The starting design is a nanobody set against a mostly helical face of a YARHG domain-containing protein from Fibrobacter.

Target: MLEKLSTVELSYEDLKSYSKDEKRILRNAIFAKHGYIFKSEDLKNYFGQFAWYAPKYSDINDQLNPIEKRNVGVLKILEE

Starting nanobody: QVQLQESGGGLVAAGGSLRLSCAASGNTISFYDMGWYRQAPGKERELVASIASDGTTNYADSVKGRFTISRDNAKNTVYLAMASLKPEDTAVYYCAALPILLALSRRLPAEGFTYWGQGTQVTVSS

The binder's CDR3 lays Pro99, Ile100, Leu101, Leu102 and Leu104 across a hydrophobic patch that includes target Ile25, Leu26, Tyr46 and Phe50. CDR1 adds the rings of Phe31 and Tyr32, while CDR2 faces target Glu22. Numbering is sequential along each chain, with no antibody scheme applied.

All structures and outcomes here are computed, and none has been tested experimentally. Each mutant is compared with the baseline, the best design so far, which changes only where stated.

## Positions 26, 53 and 115

What does G26S+S53E+Y115D do? Binder Gly26 grazes target Asn45, while Ser53 and Tyr115 hydrogen-bond to target Glu22 and Gln49, respectively. Predicted binding is far weaker, with no reliable pose. Glu53 may repel Glu22, but the three effects cannot be separated.

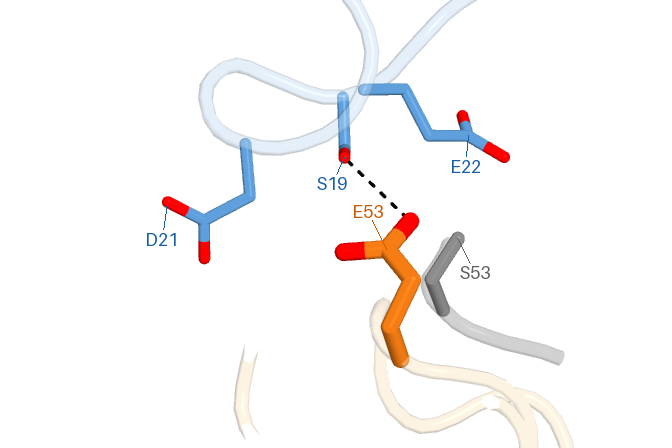
S53E near target Ser19, Asp21 and Glu22, with the old side chain gray, the new one orange and target residues blue. Here and below, any dashes link polar atoms that lie close in one sampled model; some don't hold up in repeat predictions, and the text doesn't count them.

## Position 100

How does I100V fare, where isoleucine touches target Glu22 and Ile25 and its backbone bonds to Tyr46? Predicted binding is essentially unchanged. The shorter valine loses Glu22 but keeps the other contacts, which apparently suffice.

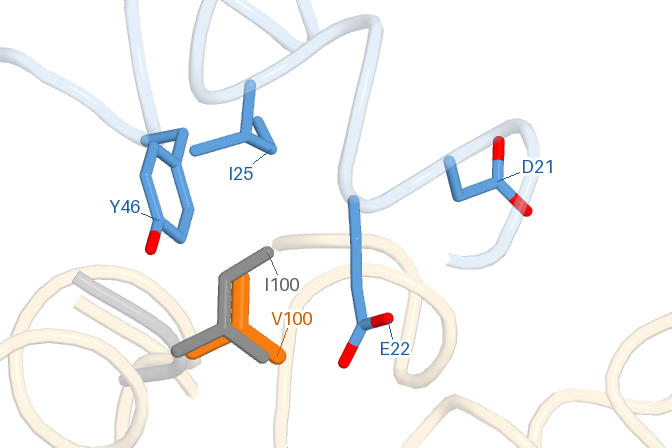
I100V with target Asp21, Glu22, Ile25 and Tyr46.

## Positions 27, 30 and 53

What about N27I+S30Y+S53N? Binder Asn27 rests against target Asn45 and Tyr46, Ser30 brushes Asp21, and Ser53 bonds to Glu22. The trio is predicted to diminish binding sharply, and its placement is uncertain. Larger side chains may crowd this polar edge.

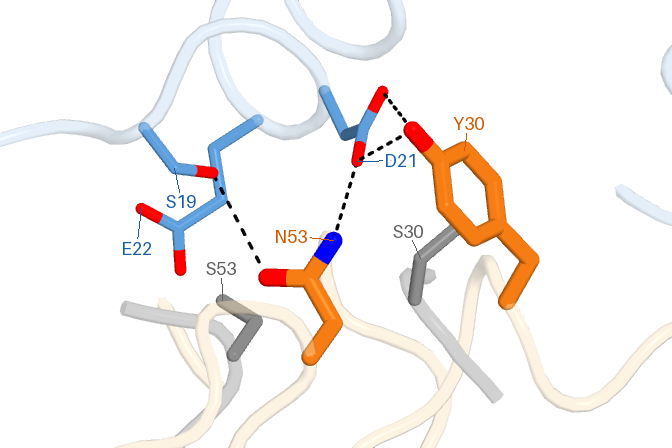
S53N and S30Y near target Ser19, Asp21 and Glu22.

## Position 115

What does Y115D do alone, given the tyrosine's hydrogen bond to target Gln49? Predicted binding is weaker. Aspartate hardly reaches Gln49 and is probably too short to preserve the bond.

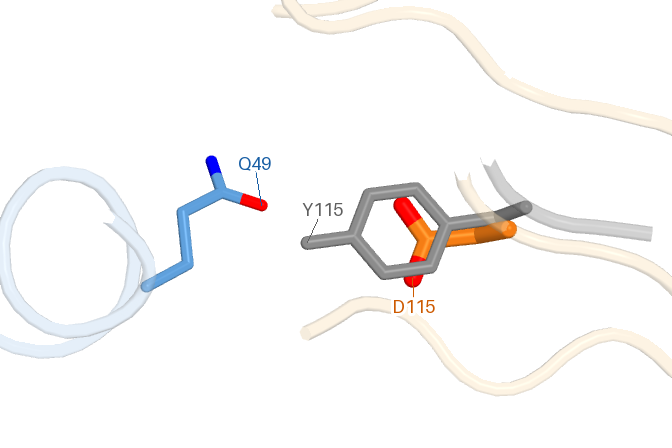
Y115D beside target Gln49.

## Position 99

How does P99S affect a position nestled against target Tyr46, Gln49 and Phe50? It is predicted to destabilize the complex severely, leaving no dependable pose. Proline likely supplies both a nonpolar surface and a constraint on CDR3's shape.

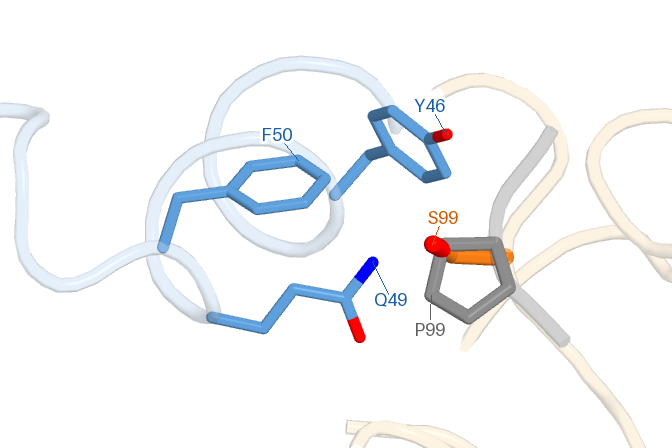
P99S with target Tyr46, Gln49 and Phe50.

## Position 54

What follows from D54N, which replaces an aspartate close to target Glu22? The mutation is predicted to boost binding and joins the baseline. Asparagine only skims Ser19 and Glu22, so the likely benefit is relief of repulsion between negative charges.

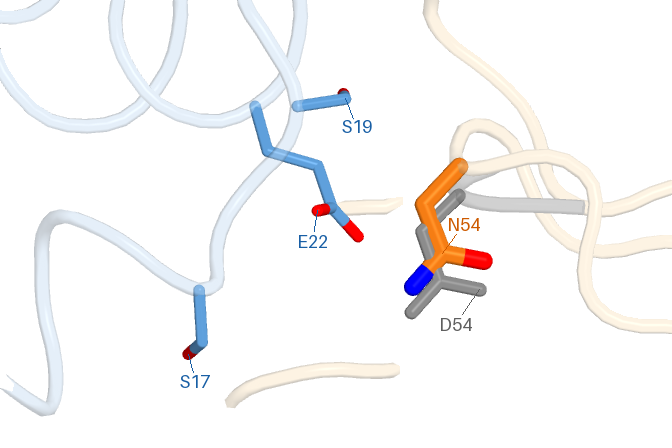
D54N near target Ser17, Ser19 and Glu22.

## Positions 99, 101 and 105

How does P99N+L101F+S105L compare? Binder Pro99 meets target Tyr46, Gln49 and Phe50; Leu101 touches Leu2, Ala29 and Phe50 and bonds through its backbone to Tyr46; Ser105 grazes Met1 and Leu2. The mutant is far inferior by the score and has no trustworthy pose. Losing proline could suffice, as P99S suggests, though the other mutations may contribute.

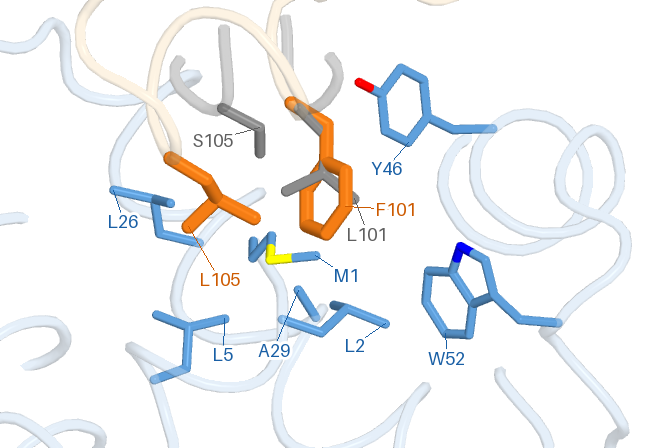
L101F and S105L among target Met1, Leu2, Leu5, Leu26, Ala29, Tyr46 and Trp52.

## Positions 33, 54 and 101

What happens with D33L+N54D+L101I? Binder Asp33 lies near the like charge of target Glu22, Asn54 skims Ser19 and Glu22, and Leu101 sits against Leu2, Ala29 and Phe50. Predicted binding is much weaker, despite added CDR1 contacts. Leu33 finds no steady partner, Ile101 loses Ala29, and Asp54 restores a negative charge. Any of these could contribute.

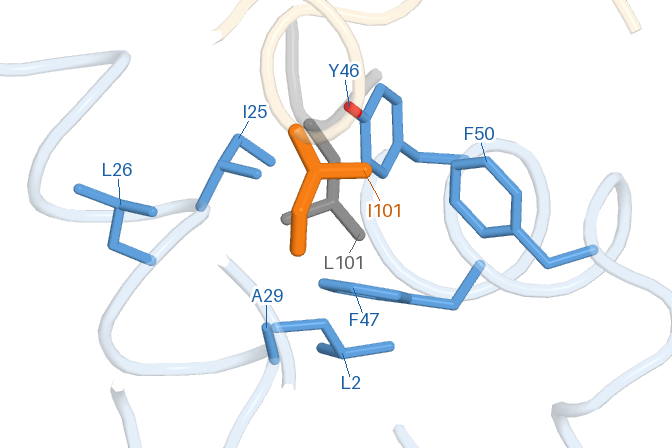
L101I among target Leu2, Ile25, Leu26, Ala29, Tyr46, Phe47 and Phe50.

## Position 53

What does S53Y do to the serine's hydrogen-bonding site at target Glu22? It is predicted to destabilize the complex greatly, and no convincing pose emerges. Tyrosine also has a hydroxyl, but its ring probably cannot fit here.

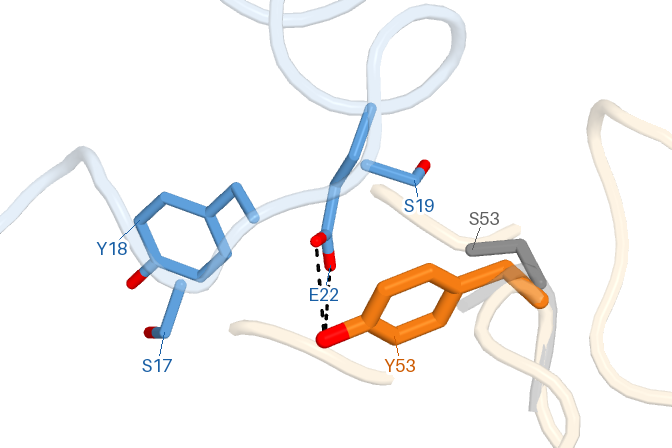
S53Y near target Ser17, Tyr18, Ser19 and Glu22.

## Position 32

What comes of Y32S, where tyrosine lies against target Tyr46 and Gln49 and hydrogen-bonds to the latter? Predicted binding is far weaker, with the pose unresolved. Serine presumably offers neither the ring's surface nor its reach.

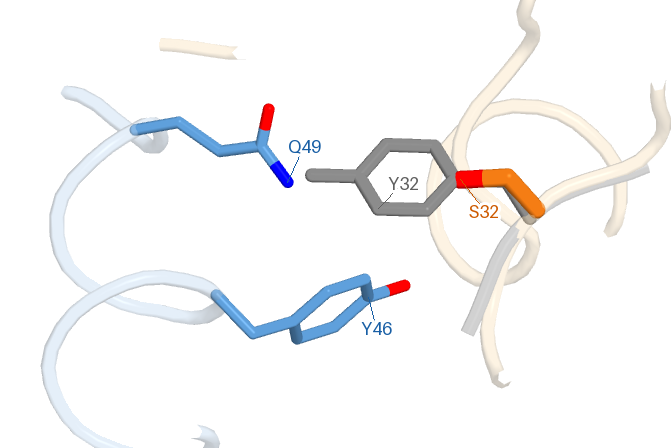
Y32S beside target Tyr46 and Gln49.

## Position 102

How does L102W change a contact with target Phe50? It is predicted to diminish binding greatly. Tryptophan still touches Phe50, and binder Asn27 and Ser53 even gain contacts, so the contacts do not explain the loss.

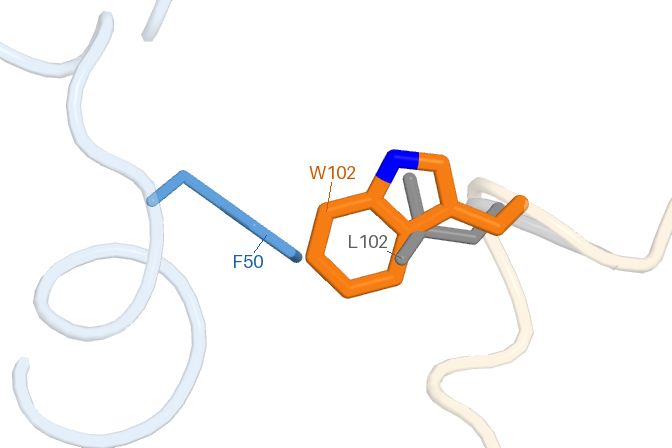
L102W beside target Phe50.

## Position 32 again

Can Y32I stand in for the tyrosine at target Tyr46 and Gln49? This mutant is far inferior by the score, with no reliable placement. Together with Y32S, it suggests that neither a hydroxyl nor hydrophobic bulk is enough alone.

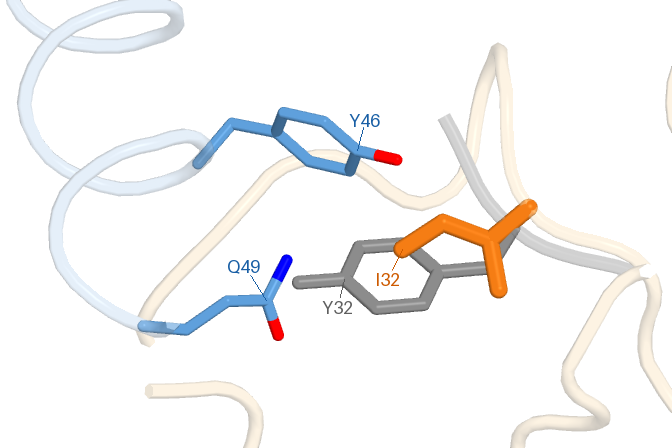
Y32I laid onto the earlier design's pose, with target Tyr46 and Gln49.

## Position 31

What does F31I do, where the ring touches target Ile25, Asp42, Leu43 and Tyr46? Predicted binding falls steeply. Isoleucine keeps Ile25 and Tyr46 and gains Asp21, but loses Asp42 and Leu43, and binder Tyr32 stops packing against Gln49. The broad ring probably spans this site better.

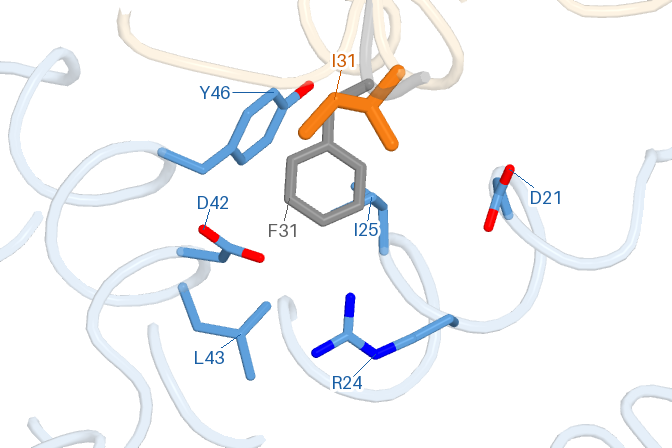
F31I among target Asp21, Arg24, Ile25, Asp42, Leu43 and Tyr46.

## Position 100 again

How does I100F compare with the isoleucine that touches target Glu22 and Ile25? It is predicted to stabilize the complex and is carried forward. Phenylalanine keeps those contacts and the backbone bond to Tyr46, and also reaches Tyr18 and Leu26, apparently filling the patch more fully. Binder Leu104 gives up Leu26, while Ser30 gains a hydrogen bond to target Asp21.

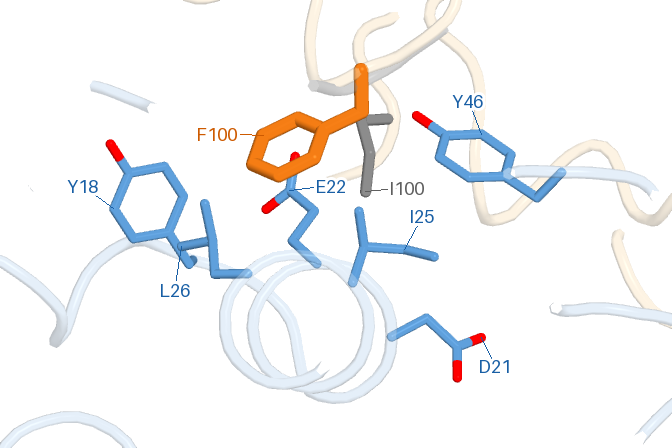
I100F among target Tyr18, Asp21, Glu22, Ile25, Leu26 and Tyr46.

## Position 53 again

What about S53T, where serine both touches and hydrogen-bonds to target Glu22? Predicted binding is weaker. Threonine keeps both contacts, so they offer no explanation, though its extra methyl group may fit awkwardly.

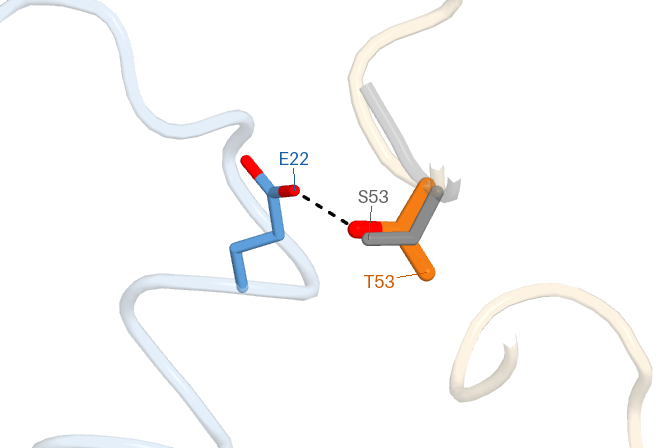
S53T beside target Glu22.

## Position 111

Does E111G matter, when this glutamate has no lasting target contact? The score is about level, and the baseline keeps Glu111. Glycine makes no steady contact either, consistent with a position outside the interface.

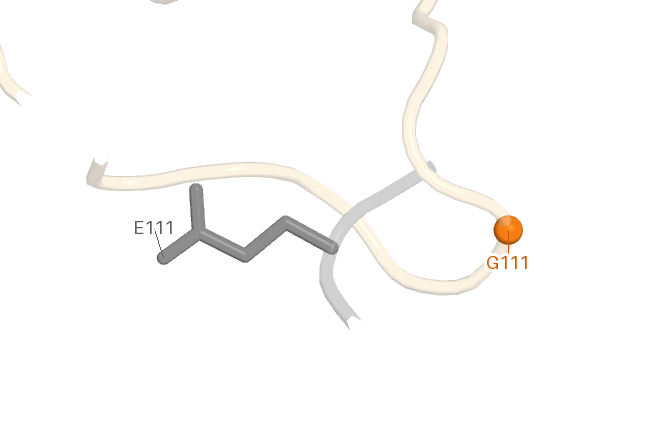
E111G with the old binder laid onto the new pose and no target residue close enough to draw.

## Another substitution at 100

What does F100A do, where the ring covers target Tyr18, Glu22, Ile25 and Leu26? It is predicted to diminish binding drastically. Alanine retains only the backbone bond to Tyr46, and binder Leu101 and Leu104 lose contacts too. Bulk here seems to seat the surrounding loop.

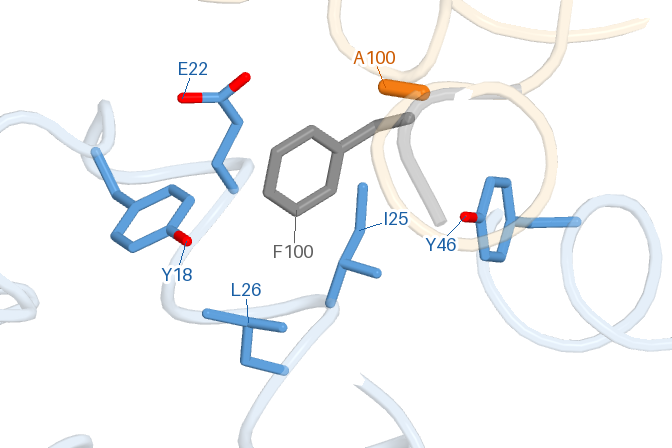
F100A among target Tyr18, Glu22, Ile25, Leu26 and Tyr46.

## Positions 27, 54 and 111

How does N27G+N54S+E111G fare? In the baseline, binder Asn27 bonds to target Asp42's backbone, Asn54 bonds to Ser17's backbone and through its own backbone to Glu22, and Glu111 has no steady partner. The mutant is superior by the score and becomes the baseline.

Ser54 keeps only the Glu22 bond, and neither glycine makes a steady contact. Binder Asp33 is no longer close to Glu22, which may ease repulsion. No single mutation can be credited, although E111G alone was neutral.

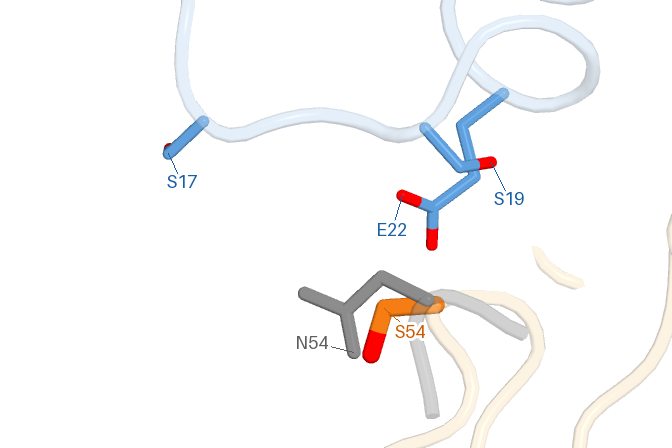
N54S near target Ser17, Ser19 and Glu22.

## Positions 30, 32 and 53

What results from S30Y+Y32N+S53G? Binder Ser30, Tyr32 and Ser53 hydrogen-bond to target Asp21, Gln49 and Glu22, respectively, and Tyr32 also rests on Tyr46. Predicted binding is far weaker, without a credible pose. All three bonds are put at risk, and the earlier Tyr32 mutants suggest that losing this residue could be enough.

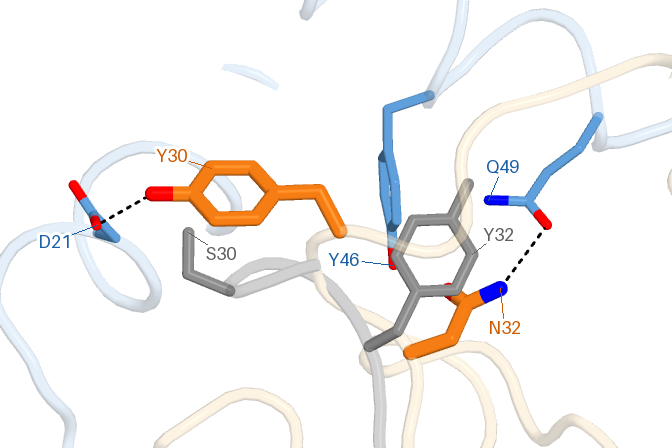
Y32N and S30Y with target Asp21, Tyr46 and Gln49.

## What this target wants

The best design carries N27G+D54S+I100F+E111G relative to the start. Its predicted binding is far stronger, and its interface is modelled with confidence.

Final nanobody: QVQLQESGGGLVAAGGSLRLSCAASGGTISFYDMGWYRQAPGKERELVASIASSGTTNYADSVKGRFTISRDNAKNTVYLAMASLKPEDTAVYYCAALPFLLALSRRLPAGGFTYWGQGTQVTVSS

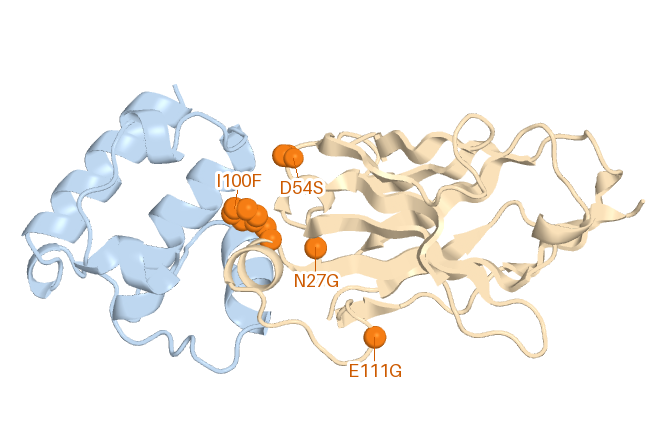
The whole final complex, with the target pale blue, the binder pale orange and side chains that differ from the start as orange spheres.

The predictions favor a hydrophobic CDR3 core: proline at 99, a large side chain at 100, and leucines at 101, 102 and 104, although 101 was never varied alone and 104 never at all. Phenylalanine does best of those tried at 100, covering target Tyr18, Ile25 and Leu26, while the backbones of binder 100 and 101 bond to target Tyr46.

Around that core, they favor phenylalanine at binder 31 and tyrosines at 32 and 115, both reaching target Gln49. At the acidic edge formed by target Asp21 and Glu22, they favor small, uncharged polar residues: serine at 30 and 53, and serine or asparagine at 54. They argue against a negative charge at 54, enlarging Ser53, replacing Pro99 or the CDR1 rings, alanine at 100 and tryptophan at 102.